Antibody mutations at a colicin transporter interface

The target is a colicin transporter, or possibly one domain of it: MFLWISGFLKGDVEDDSLKYELTVRPQFEALVMGCLGWKSLDESADGEWLLTDEQVQQIAIALNERLPTELDLFIGVRE

The starting antibody Fv, numbered sequentially along its heavy (H:) and light (L:) chains, is: VH: QVQLQQPGAELVKPGASVKLSCKASGYTFTDGLMHWVKQRPGHGLEWIGEILPLIDLTNYNEKIQKKATLTADKSSSTAFMQLSSLTSEDSAVYYCARHLETDVMDVWGAGTTVTVSS VL: DILLTQSPAILSVSPGERVSFSCRASQSVYKYLHWYQQRTNGSPRLLIKYANELESGIPSRFSGSGSGTDFTLSINSVESEDIANYYCQQNYMLPVTFGSGTKLEIK

All structures and binding changes here are computational predictions, not measurements.

The first candidate carries H:I55L, H:L100V and L:Y92W, and is predicted to engage the target more strongly than the starting design. In CDR-L3, the tryptophan keeps the tyrosine's contact with target P26 and its backbone hydrogen bond with Q27 (unprefixed residues are always the target's), and also reaches R25. A broad aromatic ring suits the flat face of an arginine. In CDR-H3, H:V100 forms a backbone hydrogen bond to N64, which the leucine only grazed, while H:L55 in CDR-H2 covers C35 and Q58 as the isoleucine did. No single mutation can take the credit, and all three enter the template, the best design so far.

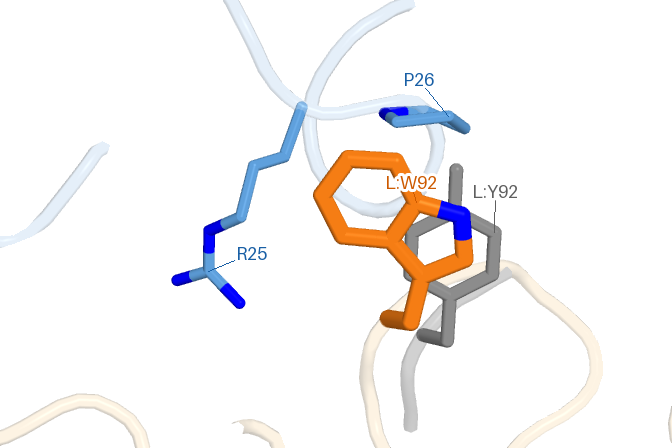
L:Y92W beside target R25 and P26, with the old side chain in gray, the new one in orange and target residues in blue. These views use one predicted model apiece and draw its polar contacts as dashes; a bond that most other predictions lack is treated as absent in the text.

Next come H:L54V and L:L94D, which together weaken predicted affinity. H:L54 spans the helical residues Q58 and I61, but the shorter valine retains only I61. The aspartate still meets Q27, although it puts a charge where a hydrophobic side chain lay. Either change could be costly, and the template stays.

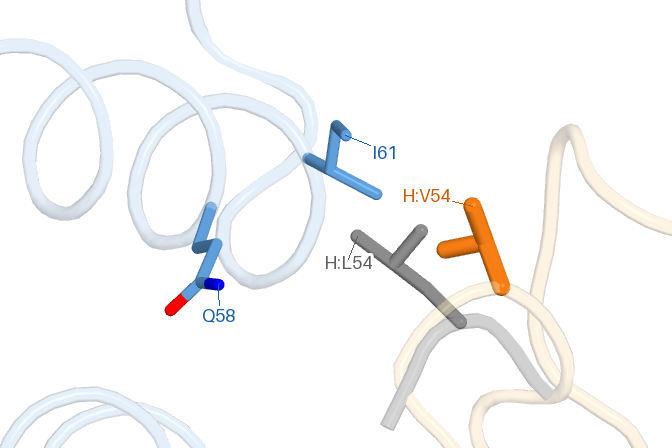
H:L54V with target Q58 and I61.

With H:H99P and L:M93A, the modelled binder outperforms the template. The histidine rests against F28, whereas the proline only brushes N64. The alanine gives up the methionine's close contact with P26, and L:N91 loses Q27. Thinner contacts do not explain a gain, though proline may stiffen CDR-H3 in a useful shape. Both mutations are carried forward.

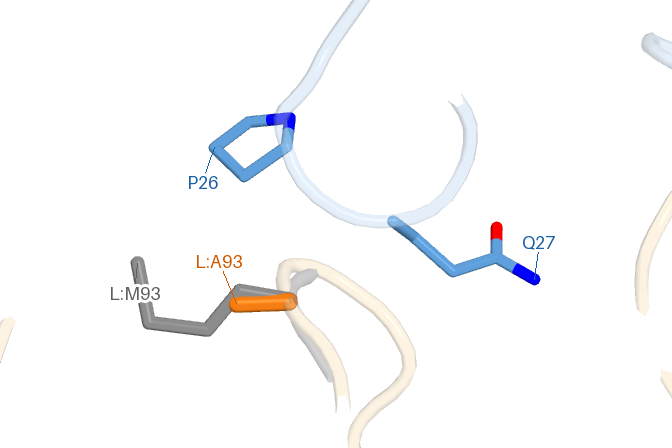
L:M93A with target P26 and Q27.

Given H:L33G and L:L94D, the binder is expected to hold the target far less avidly. Glycine removes the CDR-H1 side chain that lies against L31, while the aspartate remains beside Q27. H:E50, H:L52 and H:N59 pick up contact with L31, but H:L54 loses Q58 and I61. This suggests that the interface shifts around the vacancy, though the aspartate may share the blame.

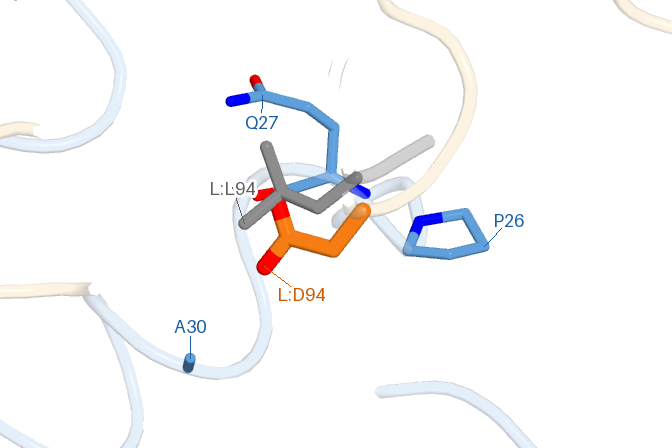
L:L94D with target P26, Q27 and A30.

The H:L33M and H:V100L variant is predicted to engage the target far less strongly than the template. Methionine still meets L31, and both residues at H:100 only graze N64 in this comparison, so the contacts leave the drop unexplained. The branched shape of H:L33 may matter, or valine may support the loop better than leucine.

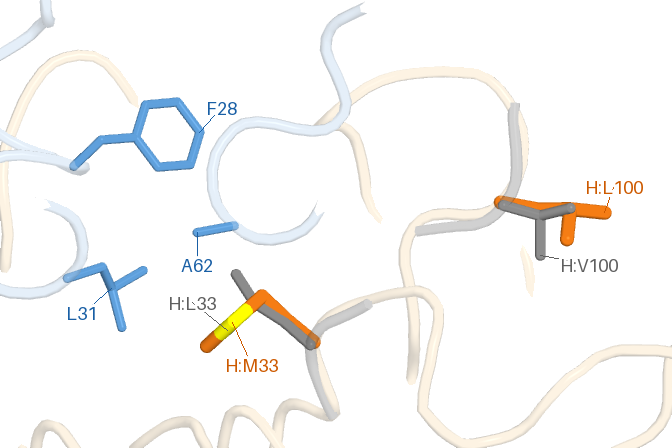
H:L33M and H:V100L with target F28, L31 and A62.

Pairing H:L54N with L:A93K sharply weakens predicted affinity. Asparagine is close to leucine in size but polar, and it keeps only a faint touch on Q58 and I61. The lysine restores contact with P26, and L:N91 regains Q27, yet these additions do not rescue the candidate. As with valine, replacing H:L54 thins the contact with this helix, which plausibly contributes.

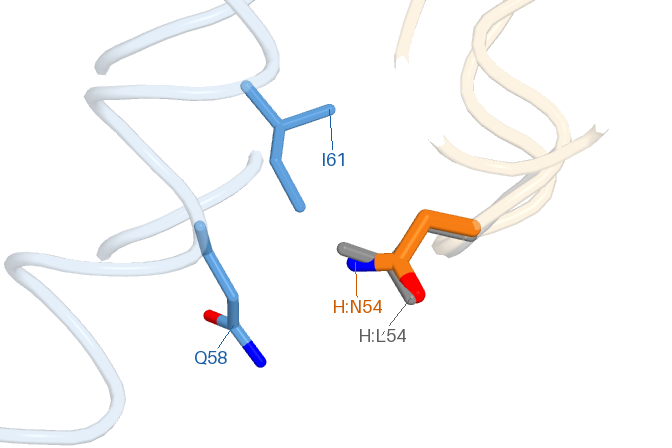
H:L54N with target Q58 and I61.

With H:E50K and L:L94S, the modelled binder performs about like the template. The CDR-H2 glutamate hardly reaches Q27 and L31, whereas lysine hydrogen bonds to Q27, including its backbone, and lies along L31. The serine keeps contact with Q27 and L:N91 gains a hydrogen bond to R25, but H:L54 loses I61. New hydrogen bonds must pay for the water they displace, so gains and losses may cancel. Neither mutation is kept.

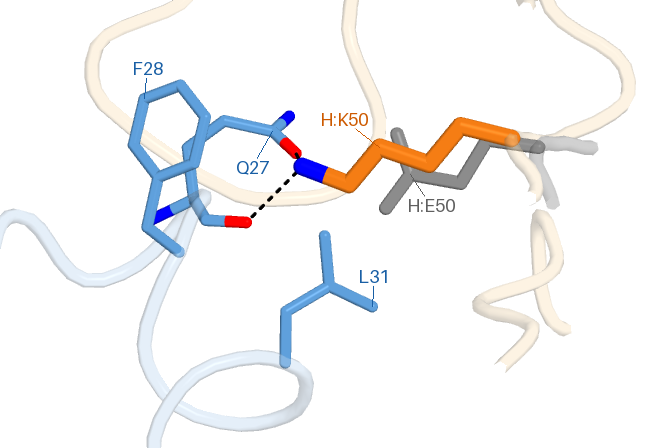
H:E50K with target Q27, F28 and L31.

Carrying L:E55Q and L:V96L, the binder may well bind more avidly, according to the prediction. The longer leucine in CDR-L3 reaches Q27, with which valine has no steady contact, and L:N91 returns to Q27 too. Position L:55 in CDR-L2 stays clear of the target with either residue. A closer fit around Q27 is the likelier explanation, although removing a charge could act indirectly. Both mutations join the template.

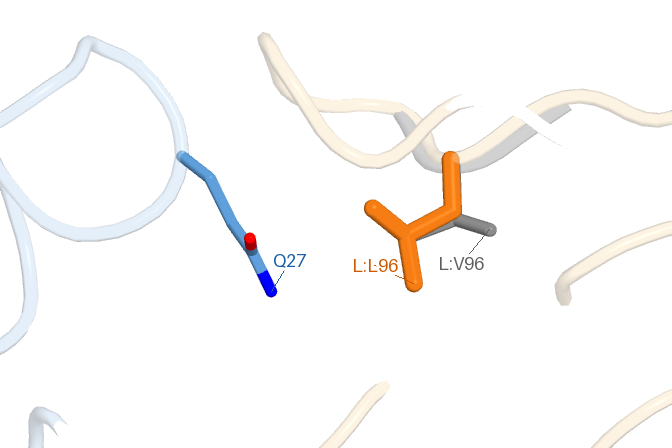
L:V96L with target Q27.

The candidate with H:P99V and H:V100R is predicted to engage the target less strongly. Position H:99 still just brushes N64, but the arginine lacks the backbone hydrogen bond that H:V100 makes to it, and L:N91 slips off Q27. Because the bond comes from the main chain, these side chains probably act through loop shape.

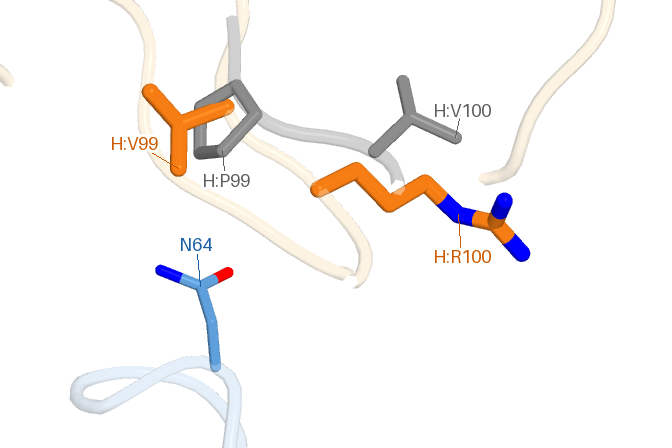
H:P99V and H:V100R with target N64.

The combination of H:T30F and H:E50L lowers predicted affinity. In CDR-H1, phenylalanine makes no more of I61 than threonine does, so its ring adds bulk with little return. The leucine improves on the glutamate's slight contact with L31, but L:N91 again loses Q27. Neither lysine nor leucine at H:50 has brought a net gain in its pairing, despite reaching L31.

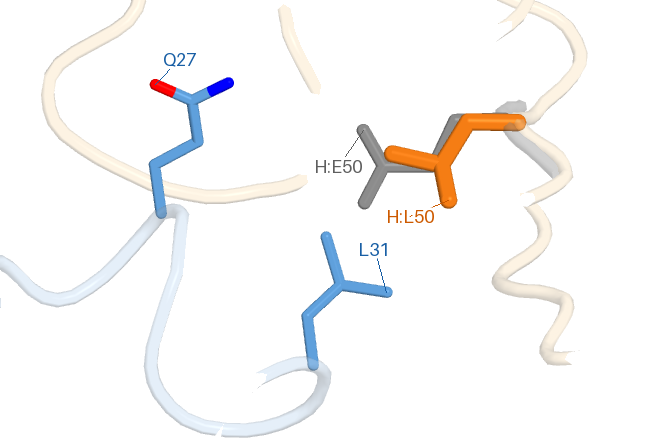
H:E50L with target Q27 and L31.

With H:T102S, H:M105I and L:N91S, the modelled binder roughly matches the template, which is retained. In CDR-H3, serine preserves the threonine's backbone hydrogen bond to N64, and H:105 has no steady target contact before or after. L:S91 keeps the backbone hydrogen bond to R25 but gives up Q27. Main-chain bonds can survive such conservative changes.

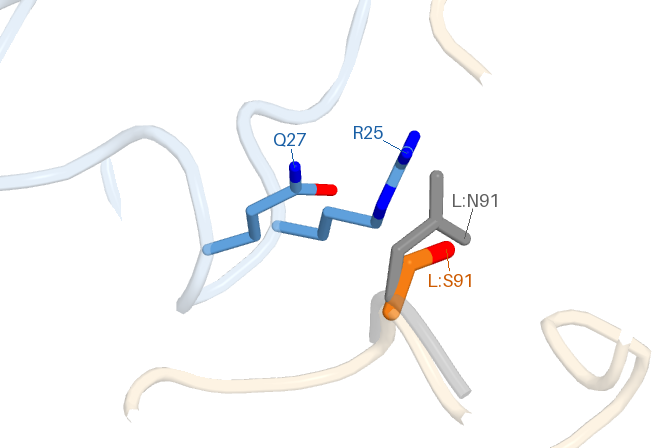
L:N91S with target R25 and Q27.

Given only H:M105I and L:N91S, the binder is expected to bind much as before. H:105 remains off the interface, and the serine again holds R25 while losing Q27. The contact between L:N91 and Q27 therefore looks dispensable, which cautions against blaming earlier declines on its loss.

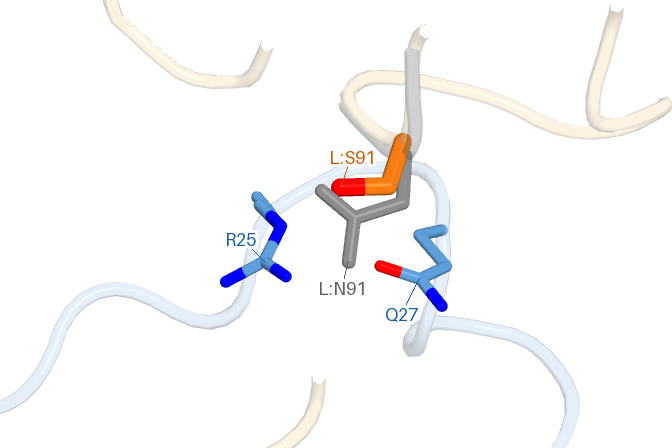
L:N91S with target R25 and Q27.

The H:D31N, H:D103P and L:W92Y variant is predicted to engage the target less strongly than the template. H:D103 forms a salt bridge with R25 and leans on F28. Proline does neither and meets N64 instead, while H:V100 loses its hydrogen bond there. The tyrosine keeps the tryptophan's contacts this time, including R25, and H:31 stays marginal to I61. The lost charge pair and a disturbed CDR-H3 are the most plausible causes.

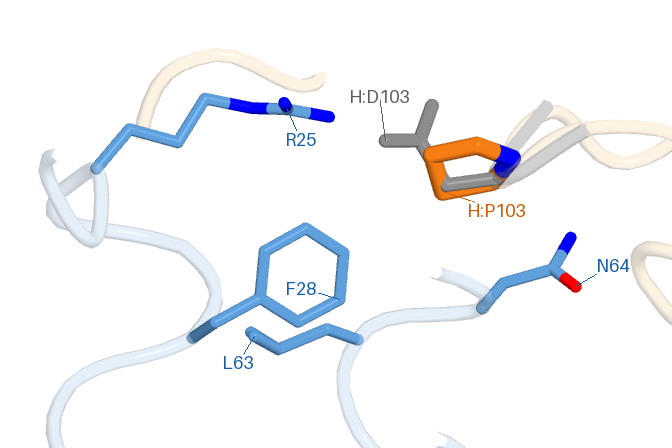
H:D103P with target R25, F28, L63 and N64.

Together, H:G32D, L:Y32L and L:A93V greatly weaken predicted affinity. The aspartate trades glycine's faint touch on I61 for one on N64. Leucine in CDR-L1 still meets R25, but has no aromatic ring to offer its charge, and valine presses closer to P26 than alanine does. H:L57 gains L31, but H:L54 loses Q58, H:L55 loses C35 and H:V100 loses its bond to N64. Such scattered losses suggest a shifted fit, perhaps from crowding where glycine or alanine stood.

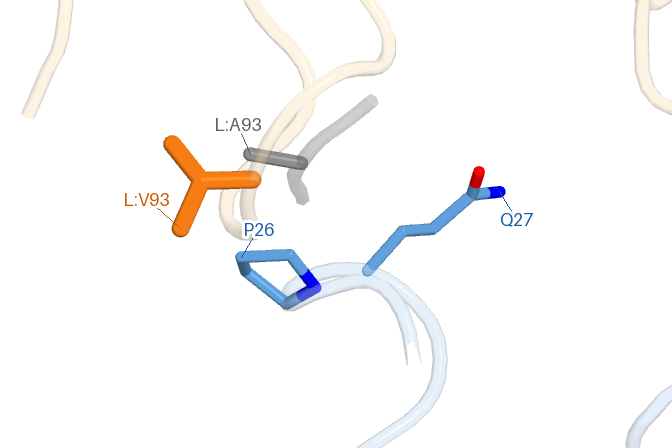
L:A93V with target P26 and Q27.

With H:T102S and L:N91S, the modelled binder is about level with the template. The backbone hydrogen bonds to N64 and R25 persist, and only the L:91 contact with Q27 goes. Small polar side chains appear sufficient at both positions.

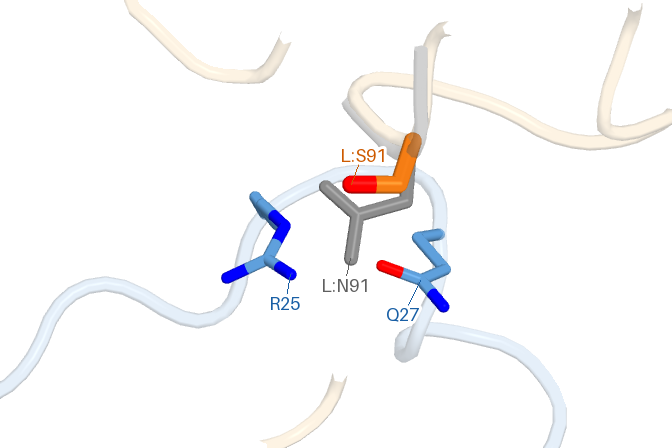
L:N91S with target R25 and Q27.

Carrying H:T102S and H:M105I, the binder is likely to bind about as before, by the prediction. The serine maintains the bond to N64 and the isoleucine stays away from the target. Every pairing among these mutations and L:N91S is neutral, so it is unlikely that a large gain from one hides a loss from another. The template is unchanged.

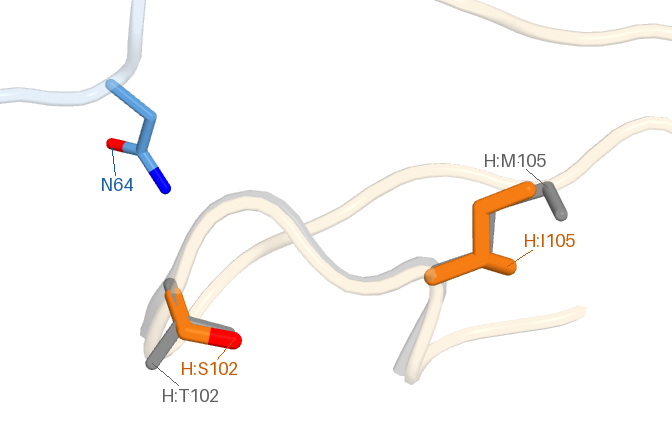
H:T102S and H:M105I with target N64.

The best design overall carries H:I55L, H:H99P, H:L100V, L:E55Q, L:Y92W, L:M93A and L:V96L. It is predicted to bind far better than the start, with a confidently modelled interface, and its sequence is: VH: QVQLQQPGAELVKPGASVKLSCKASGYTFTDGLMHWVKQRPGHGLEWIGEILPLLDLTNYNEKIQKKATLTADKSSSTAFMQLSSLTSEDSAVYYCARPVETDVMDVWGAGTTVTVSS VL: DILLTQSPAILSVSPGERVSFSCRASQSVYKYLHWYQQRTNGSPRLLIKYANELQSGIPSRFSGSGSGTDFTLSINSVESEDIANYYCQQNWALPLTFGSGTKLEIK

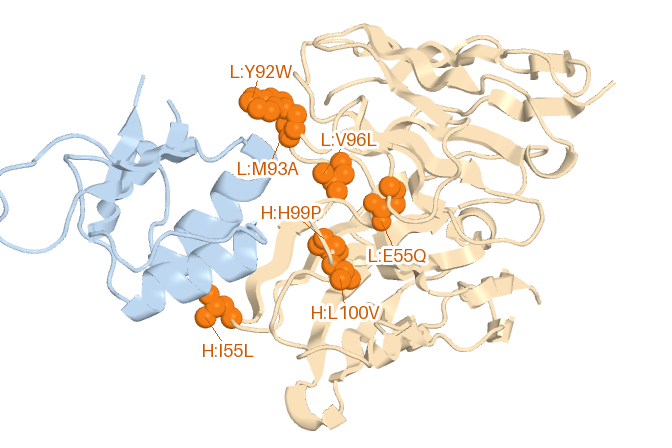
The whole final complex, with the target in pale blue, the binder in pale orange and side chains that differ from the start as orange spheres.

For this target, the predictions favor leucines against the helices: H:L33 on L31, H:L52 on A62, H:L54 on Q58 and I61, H:L55 on C35 and Q58, and H:L57 on G34. Around R25 they favor the acidic H:D103, which also meets F28, and aromatic rings at L:32 and L:92. Q27 takes a backbone hydrogen bond from L:W92 and is flanked by L:L94 and L:L96. N64 is held by the backbone of H:V100 and H:T102, with proline preferred at H:99. Serine is tolerated at H:102 and L:91.

The predictions argue against replacing H:L33, H:L54, H:V100 or H:D103, enlarging H:G32 or L:A93, and placing aspartate at L:94. Each of these was tried only alongside other mutations, so the warnings are inferences, and added contacts alone do not reliably improve predicted binding.